Minibinder variants against a Flavobacteriia DUF4286 domain-containing protein

Target sequence: MIIYNVTINIDEKIETEWLHWMRKTHIPEVMNTGKFISCRFSKLTSHKEDGSQNYSAQYVCHSKEDLQDYQDNFAPMLQQKSLEKFADKMLAFRTELDIIEDFYSVLS

Starting binder sequence: SEAIKRRLRQEINGLLQTVKDLIQEARDLGATDLVALANEILALLQGLFKPAKVAPDAEDRLHKVVRQLRFIIRQMRGVIEEAKANQ

A model of the two together, with the target as the first chain:
Amino acid sequence: MIIYNVTINIDEKIETEWLHWMRKTHIPEVMNTGKFISCRFSKLTSHKEDGSQNYSAQYVCHSKEDLQDYQDNFAPMLQQKSLEKFADKMLAFRTELDIIEDFYSVLS
Amino acid sequence: SEAIKRRLRQEINGLLQTVKDLIQEARDLGATDLVALANEILALLQGLFKPAKVAPDAEDRLHKVVRQLRFIIRQMRGVIEEAKANQ
Repeated sequence: MIIYNVTINIDEKIETEWLHWMRKTHIPEVMNTGKFISCRFSKLTSHKEDGSQNYSAQYVCHSKEDLQDYQDNFAPMLQQKSLEKFADKMLAFRTELDIIEDFYSVLS
Repeated sequence: SEAIKRRLRQEINGLLQTVKDLIQEARDLGATDLVALANEILALLQGLFKPAKVAPDAEDRLHKVVRQLRFIIRQMRGVIEEAKANQ
């Protein structure tokens, strides 16, 4: 399985509006494409920059084929919506992770 | 104010040189994904400097460009270091 990781830098002046849009509109729209099993949306708290905040949206998909289909057929439209709304106040960096193995704690 | 703007422009020029160096390093590694990433970063940089909703030389705009360039550099270094470790 693959993680499609989107790391986002957002201008703090619009962070509240952007969080609402991410949670209520954008992430649901990405999930509704049917190409992803789950999404973990997190704030990066270990980095401090004045004037901006960093977030991660990690989407899990079954295969590279599903991710490629998303990139070919859905991503352009969804990314255009983001640019039209947030333009120069949001910057996204996209990486792919191939899941090798999941480990779980064994506690007594 | 003008002294702060001059220092920010100097910092921006240094950060841009770092981005250019990282783009060249990604191209030298030759992986298709790294070259495609470098081209996407160039397009993002062009967008950072377009006249938009604020004055081109406003102090707040210069601060924003510095933050965005630092973010780009951090992400690029992470990807490039992983690519080197896998060679």

The site on the target, a DUF4286 domain-containing protein from Flavobacteriia, was a set of strands carrying T7, N9, N54, L91 and F93, flanked by loops bearing the acidic E49, D50 and D88. The 87-residue binder met it with helices 2 and 3. All structures and effects on binding described here came from computation, not measurement. Each trial made mutations in the template, the best binder so far, and was compared with it.

Trial 1 changed R to M at position 67 and F to V at position 71, both in helix 3. R67 had hydrogen-bonded to the backbone of target D50, and F71 had covered target T7, N9, L91 and F93. Predicted affinity was far lower. No reliable pose emerged, so lost hydrogen bonding and lost aromatic packing remained only possible causes.

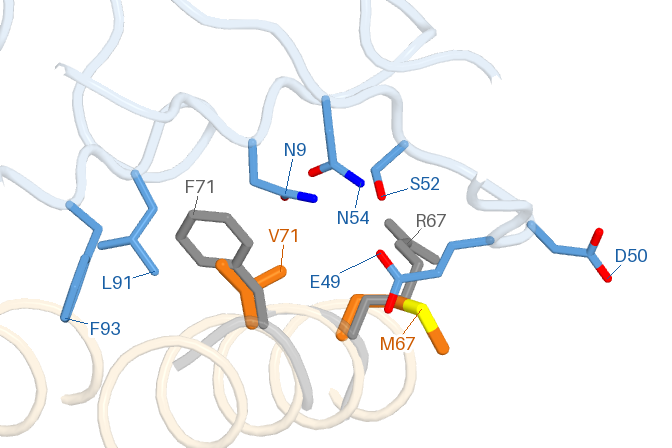
R to M at position 67 and F to V at position 71, overlaid on the template pose, with old side chains gray, new ones orange and target residues, including N9, D50 and F93, blue. The close-ups each come from a single predicted structure, whose polar contacts are dashed; the description keeps to bonds found in a majority of the models.

Trial 2 changed R to T at position 67 and Q to W at position 75. R67 had touched target D50 and G51, and Q75 target F93. The variant was predicted to bind much more weakly and could not be placed with confidence. Threonine may have been too short, or tryptophan too bulky.

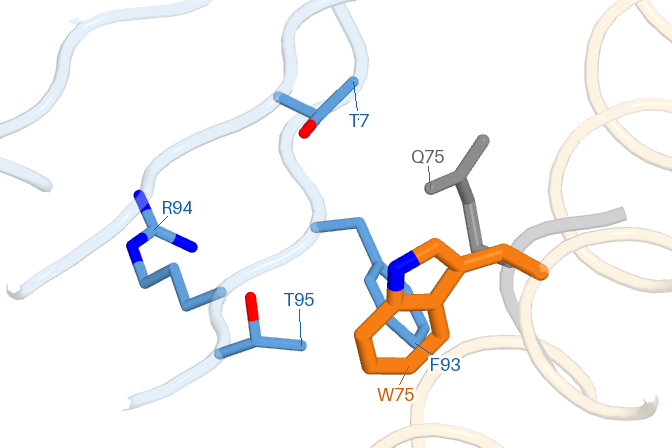
Q to W at position 75, overlaid on the template pose near target T7, F93 and R94.

Trial 3 paired D to N at position 60 with R to Q at position 67. D60 had only grazed target K13, while R67 had met the target's D50 loop. The pair was computed to be strongly unfavorable, again without a dependable pose. Replacing R67 was common to all the trials so far, which implicated it without isolating it.

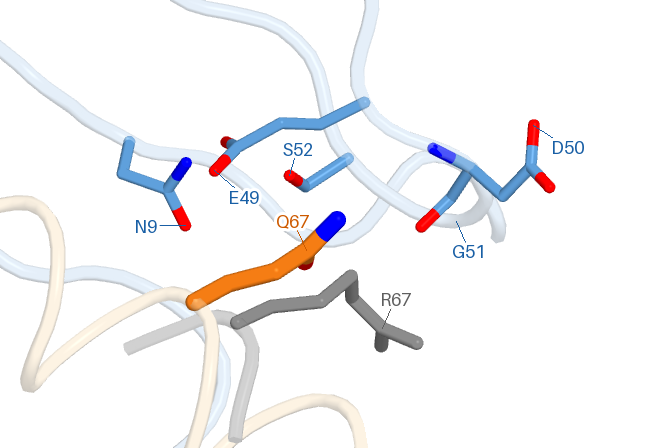
R to Q at position 67, overlaid on the template pose near target E49, D50 and G51.

Trial 4 changed L to F at position 37 and L to R at position 48, in helix 2. L37 had rested on target F93, and L48 had lacked a stable partner. Predicted affinity was far higher, and this became the template. F37 stayed on target F93, while R48 lay against target D88 and hydrogen-bonded to the backbones of A87 and M90. Binder L34 and L45 joined the interface, though I41 left target F93 and binder R67 lost its hydrogen bond. Helix 2 probably engaged more fully, through either mutation or both.

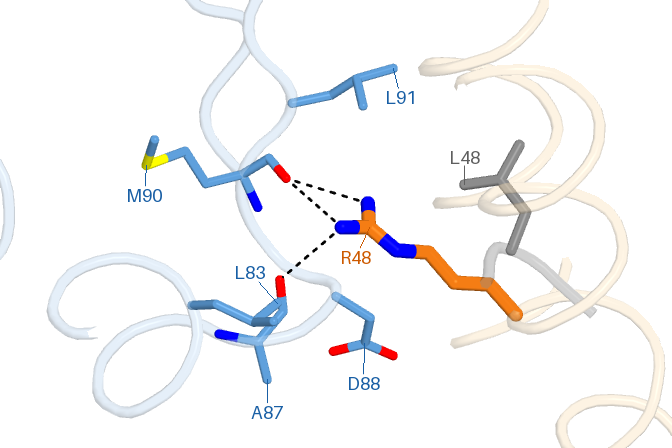
L to R at position 48, with target A87, D88 and M90.

Trial 5 changed P to R at position 51 in helix 2 and K to I at position 64 in helix 3. P51 had made no lasting contact, and K64 had formed a salt bridge with target D88. The variant was predicted to bind more tightly, and both mutations were carried forward. I64 packed against target D11, while binder R51 and R48 both paired with target D88, R48 giving up its bond to target A87. The arginines seemed to take over the lysine's job of complementing that acidic loop.

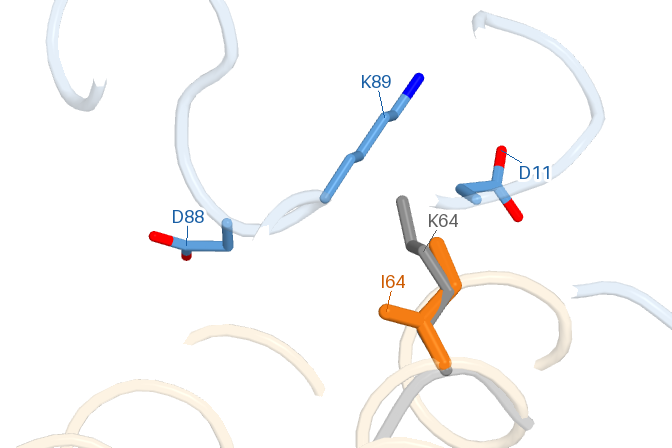
K to I at position 64, with target D11, D88 and K89.

Trial 6 changed I to N at position 64 and F to P at position 71. I64 had touched target D11, and F71 had spanned target T7, I8, N9, N54, L91 and F93. The mutations were predicted to be highly deleterious. No trustworthy pose was obtained, but proline removed the central ring and may have distorted helix 3.

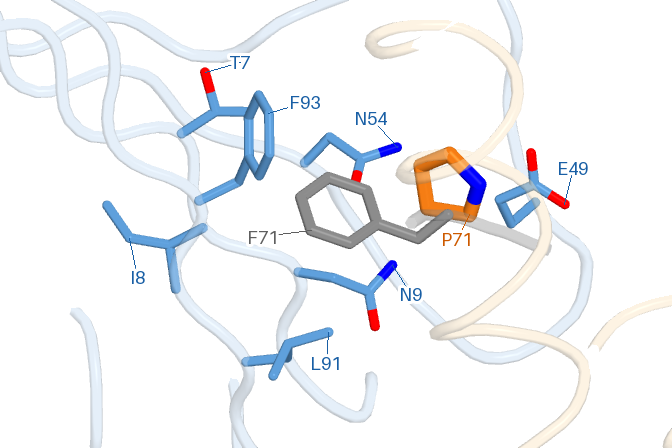
F to P at position 71, with target N9, L91 and F93.

Trial 7 combined I to F at position 41 with Q to M at position 68. Both original residues had touched target L91, and Q68 had hydrogen-bonded to the backbone of target D88. Predicted affinity was much lower. F41 contacted target L91 and F93, and M68 lay along target K89, M90 and L91. The added packing apparently could not offset the missing hydrogen bond, or the larger ring crowded the interface, which binder L34 left.

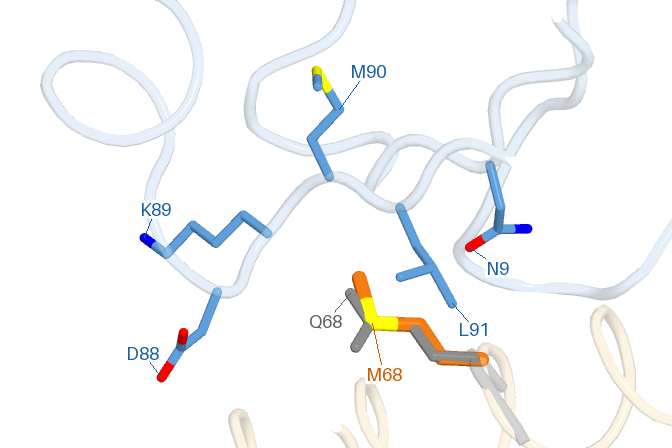
Q to M at position 68, with target D88, K89, M90 and L91.

Trial 8 changed R to K at position 61 and F to T at position 71. R61 had merely brushed target D88, whereas F71 had covered the central strands. The outcome was computed to be very unfavorable. K61 had no consistent partner, and T71 hydrogen-bonded to target N9 and N54. Those bonds were probably a poor exchange for the ring's nonpolar contact with target L91 and F93.

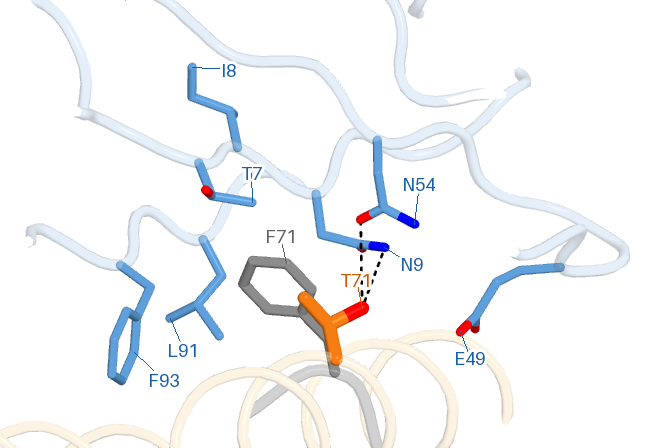
F to T at position 71, with target N9, N54, L91 and F93.

Trial 9 changed R to W at position 67 and Q to Y at position 75. In this template R67 had again bonded to the backbone of target D50, and Q75 had leaned on target F93. The variant was predicted to bind far more weakly. Both new residues kept those contacts, and W67 also reached target S52. However, binder L45 and F71 lost target L91, and binder L34 lost target F93, suggesting that the large rings displaced the hydrophobic center.

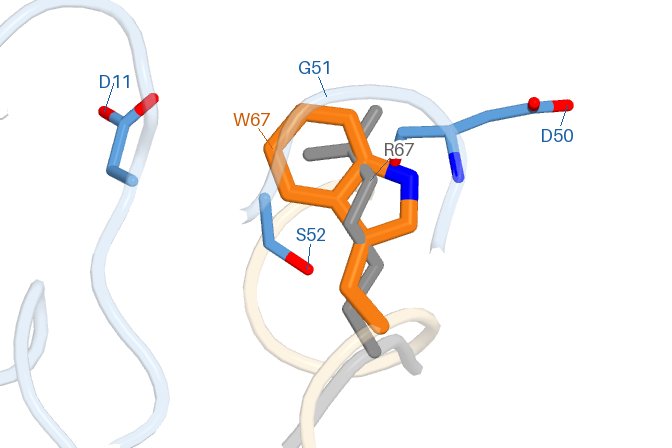
R to W at position 67, with target D50, G51 and S52.

Trial 10 changed F to E at position 37 and F to S at position 71. F37 had contacted target F93, and F71 the strands around target N9 and L91. The pair was predicted to be neutral, and the template stayed. E37 retained target F93 and hydrogen-bonded to the backbone of R94, while S71 touched target N9 and bonded to N54. A gain at position 37 may have masked a loss at 71.

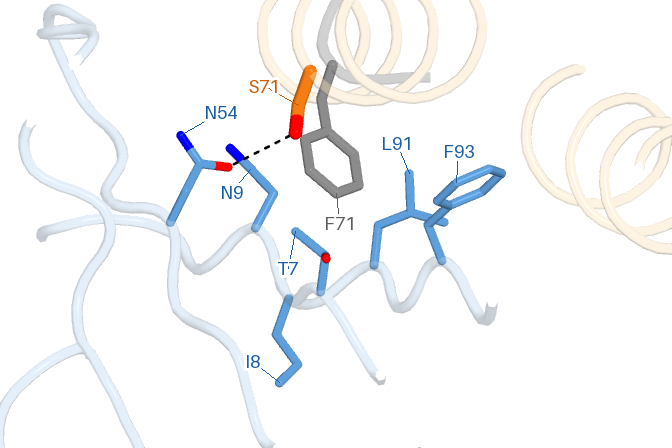
F to S at position 71, with target N9, N54 and F93.

Trial 11 changed F to Q at position 37 and I to V at position 72. Both old side chains had touched target F93, and I72 also target L91. Predicted affinity was higher, making this the new template. Q37 lay against target F93 and R94 and hydrogen-bonded to the R94 backbone. V72 kept only target F93, where binder I41 and M76 joined it. The bond echoed that of E37, suggesting that this strand's backbone rewards a polar partner, although V72 may have contributed.

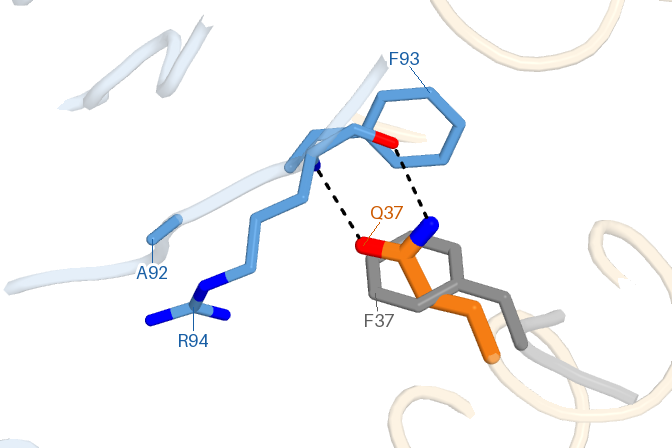
F to Q at position 37, with target A92, F93 and R94.

Trial 12 changed R to K at position 48 and V to L at position 72. R48 had engaged target D88 and the M90 backbone, and V72 target F93. Predicted affinity was essentially unchanged, and neither mutation was kept. K48 preserved the backbone bond without the salt bridge, and L72 remained on target F93, so these conservative replacements seemed adequate.

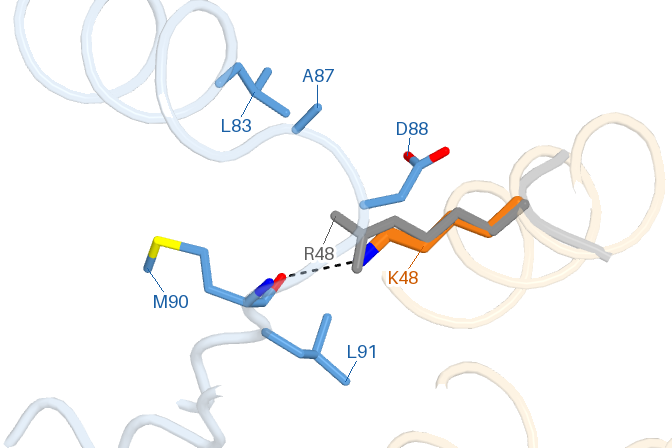
R to K at position 48, with target D88 and M90.

Trial 13 paired F to P at position 71 with Q to F at position 75. F71 had stretched across the strands, sharing target F93 with binder Q75. The variant was predicted to bind more weakly. P71 touched only target N9, and F75 reached target T7 and F93. A ring one helical turn along apparently could not make up for proline at 71.

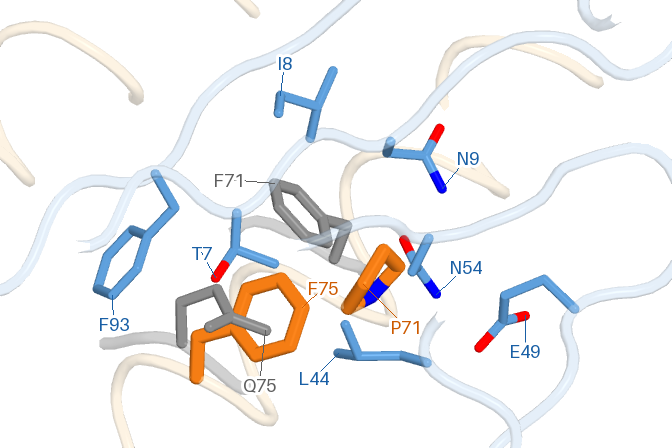
F to P at position 71 and Q to F at position 75, with target T7, N9 and F93.

Trial 14 changed E to I at position 11 in helix 1 and A to E at position 36 in helix 2. Neither residue had been in regular contact with the target. The mutations were predicted to be neutral and were not retained. The new side chains also stayed off the interface, the likely reason.

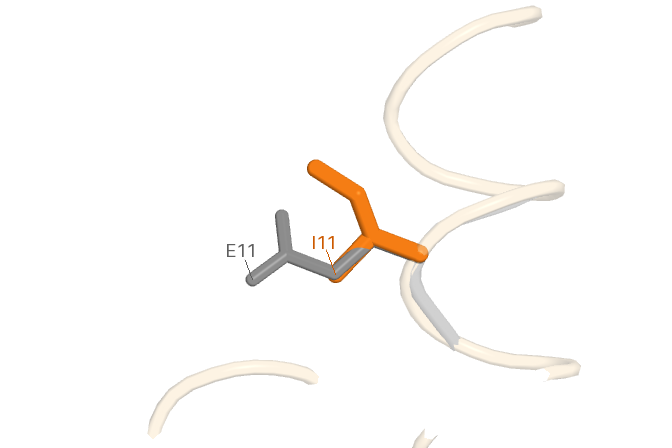
E to I at position 11, with no target residue near enough to draw.

Trial 15 changed L to I at position 34 and F to P at position 71. L34 had touched target F93, and F71 the middle of the site. The pair was computed to be unfavorable. I34 held its contact, but P71 reached only target N9, and binder Q37 and V79 came away from target F93. Proline was again the likelier cause.

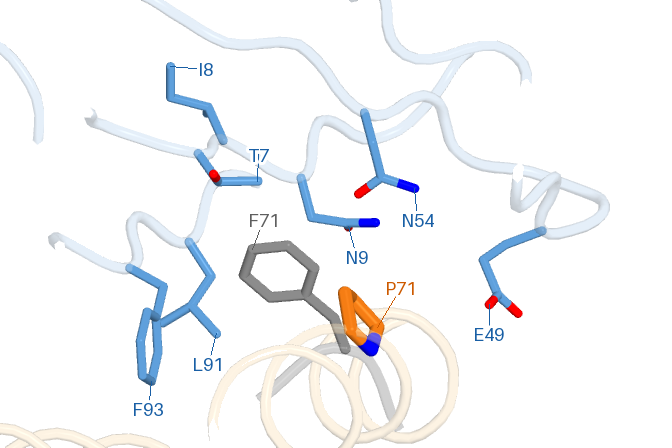
F to P at position 71, with target T7, N9 and F93.

Trial 16 changed R to A at position 48 and D to A at position 60. R48 had bonded to target D88 and M90, and D60 had formed a salt bridge with target K13. Predicted affinity stayed about level, and the template stood. A48 merely rested against target D88, and A60 had no partner. The lost bonds thus looked dispensable here, perhaps because binder R51 remained to pair with target D88.

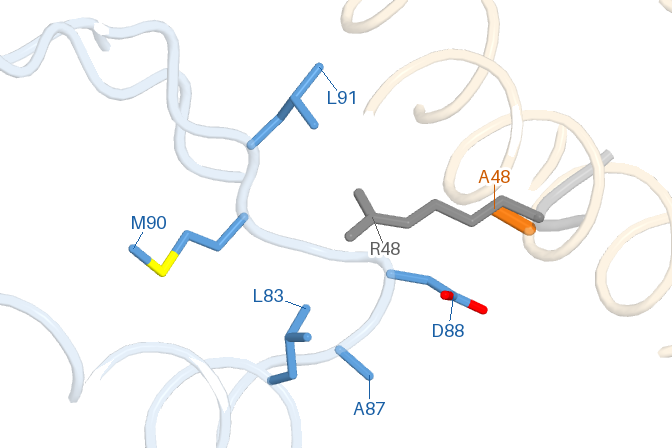
R to A at position 48, with target A87, D88 and M90.

Trial 17 combined E to I at position 11 with Q to N at position 75. E11 had been off the interface, and Q75 had lain on target F93. The result was computed to be neutral, leaving the template in place. N75 still reached target F93, so the shorter amide seemed sufficient, although binder F71 lost touch with target N54.

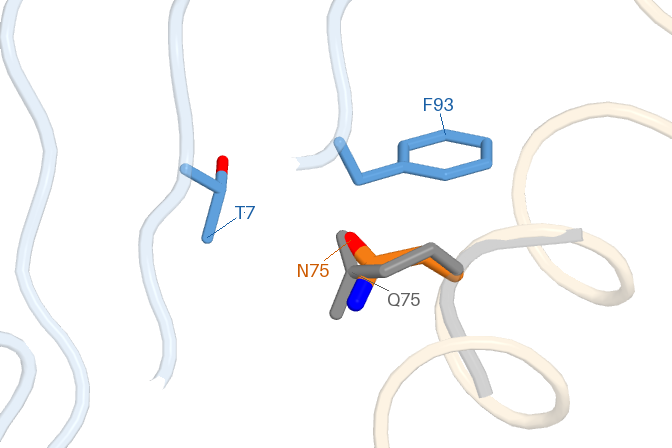
Q to N at position 75, with target T7 and F93.

Trial 18 changed A to G at position 38 and V to L at position 72. A38 had made no persistent contact, and V72 had met target F93. The variant was predicted to bind about as tightly and was not adopted. L72 stayed on target F93 while binder I41 slipped off it, suggesting some latitude in the aliphatic packing there.

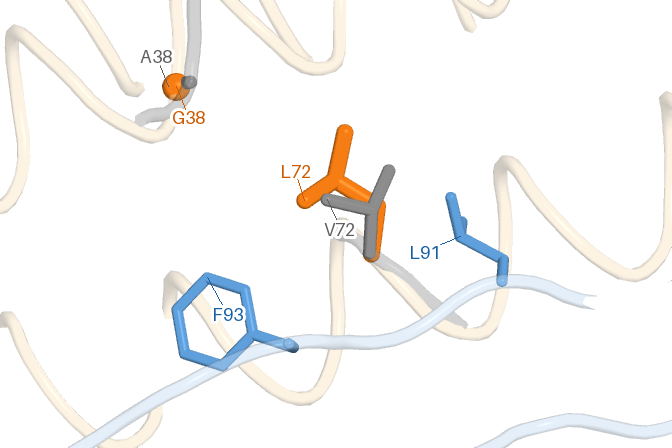
A to G at position 38 and V to L at position 72, with target L91 and F93.

Trial 19 changed R to Y at position 51 and R to H at position 67. R51 had paired with target D88, and R67 had lain against target E49 and G51. The mutations were predicted to be neutral, and the template was kept. Y51 only skimmed target D88, but binder R61 formed a salt bridge there instead. H67 contacted target E49, G51 and S52 and hydrogen-bonded to the D50 backbone, plausibly standing in for arginine without tryptophan's bulk.

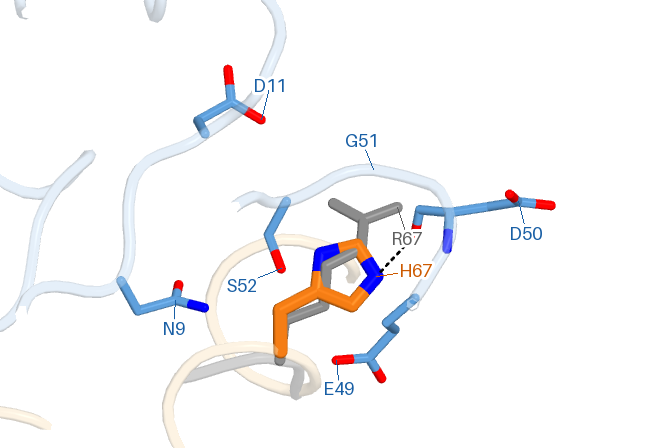
R to H at position 67, with target E49, D50, G51 and S52.

The best design overall came from trial 11, with a confidently modelled interface and far higher predicted affinity than the start. It carried L to Q at position 37, L to R at 48, P to R at 51, K to I at 64 and I to V at 72.

Final binder sequence: SEAIKRRLRQEINGLLQTVKDLIQEARDLGATDLVAQANEILALLQGRFKRAKVAPDAEDRLHIVVRQLRFVIRQMRGVIEEAKANQ

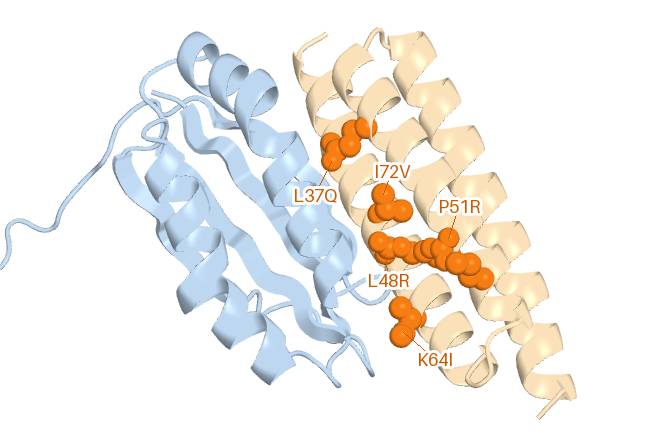
The whole final complex, with the target pale blue, the binder pale orange and side chains that differ from the start as orange spheres.

Taken together, the predictions favored a hydrophobic center over target L91 and F93, built from phenylalanine at binder position 71 and nonaromatic, nonpolar side chains at 34, 41, 45, 72, 76 and 79. Around it they favored hydrogen bonds to the target backbone, from glutamine at 37 to target R94 and from glutamine at 68 to target D88. Isoleucine suited position 64, and either amide suited 75. The acidic loops were matched by arginines at 48 and 51 near target D88, each replaceable while the other remained, by arginines at 70 and 74 near target E49, and by arginine or histidine at 67.

Because mutations came in pairs, each preference was an inference. With that caution, the predictions favored avoiding proline or small residues at 71, which were tolerated only once, as serine alongside E37. They also weighed against methionine, threonine, glutamine or tryptophan at 67, aromatic rings at 75, and phenylalanine at 41 combined with methionine at 68.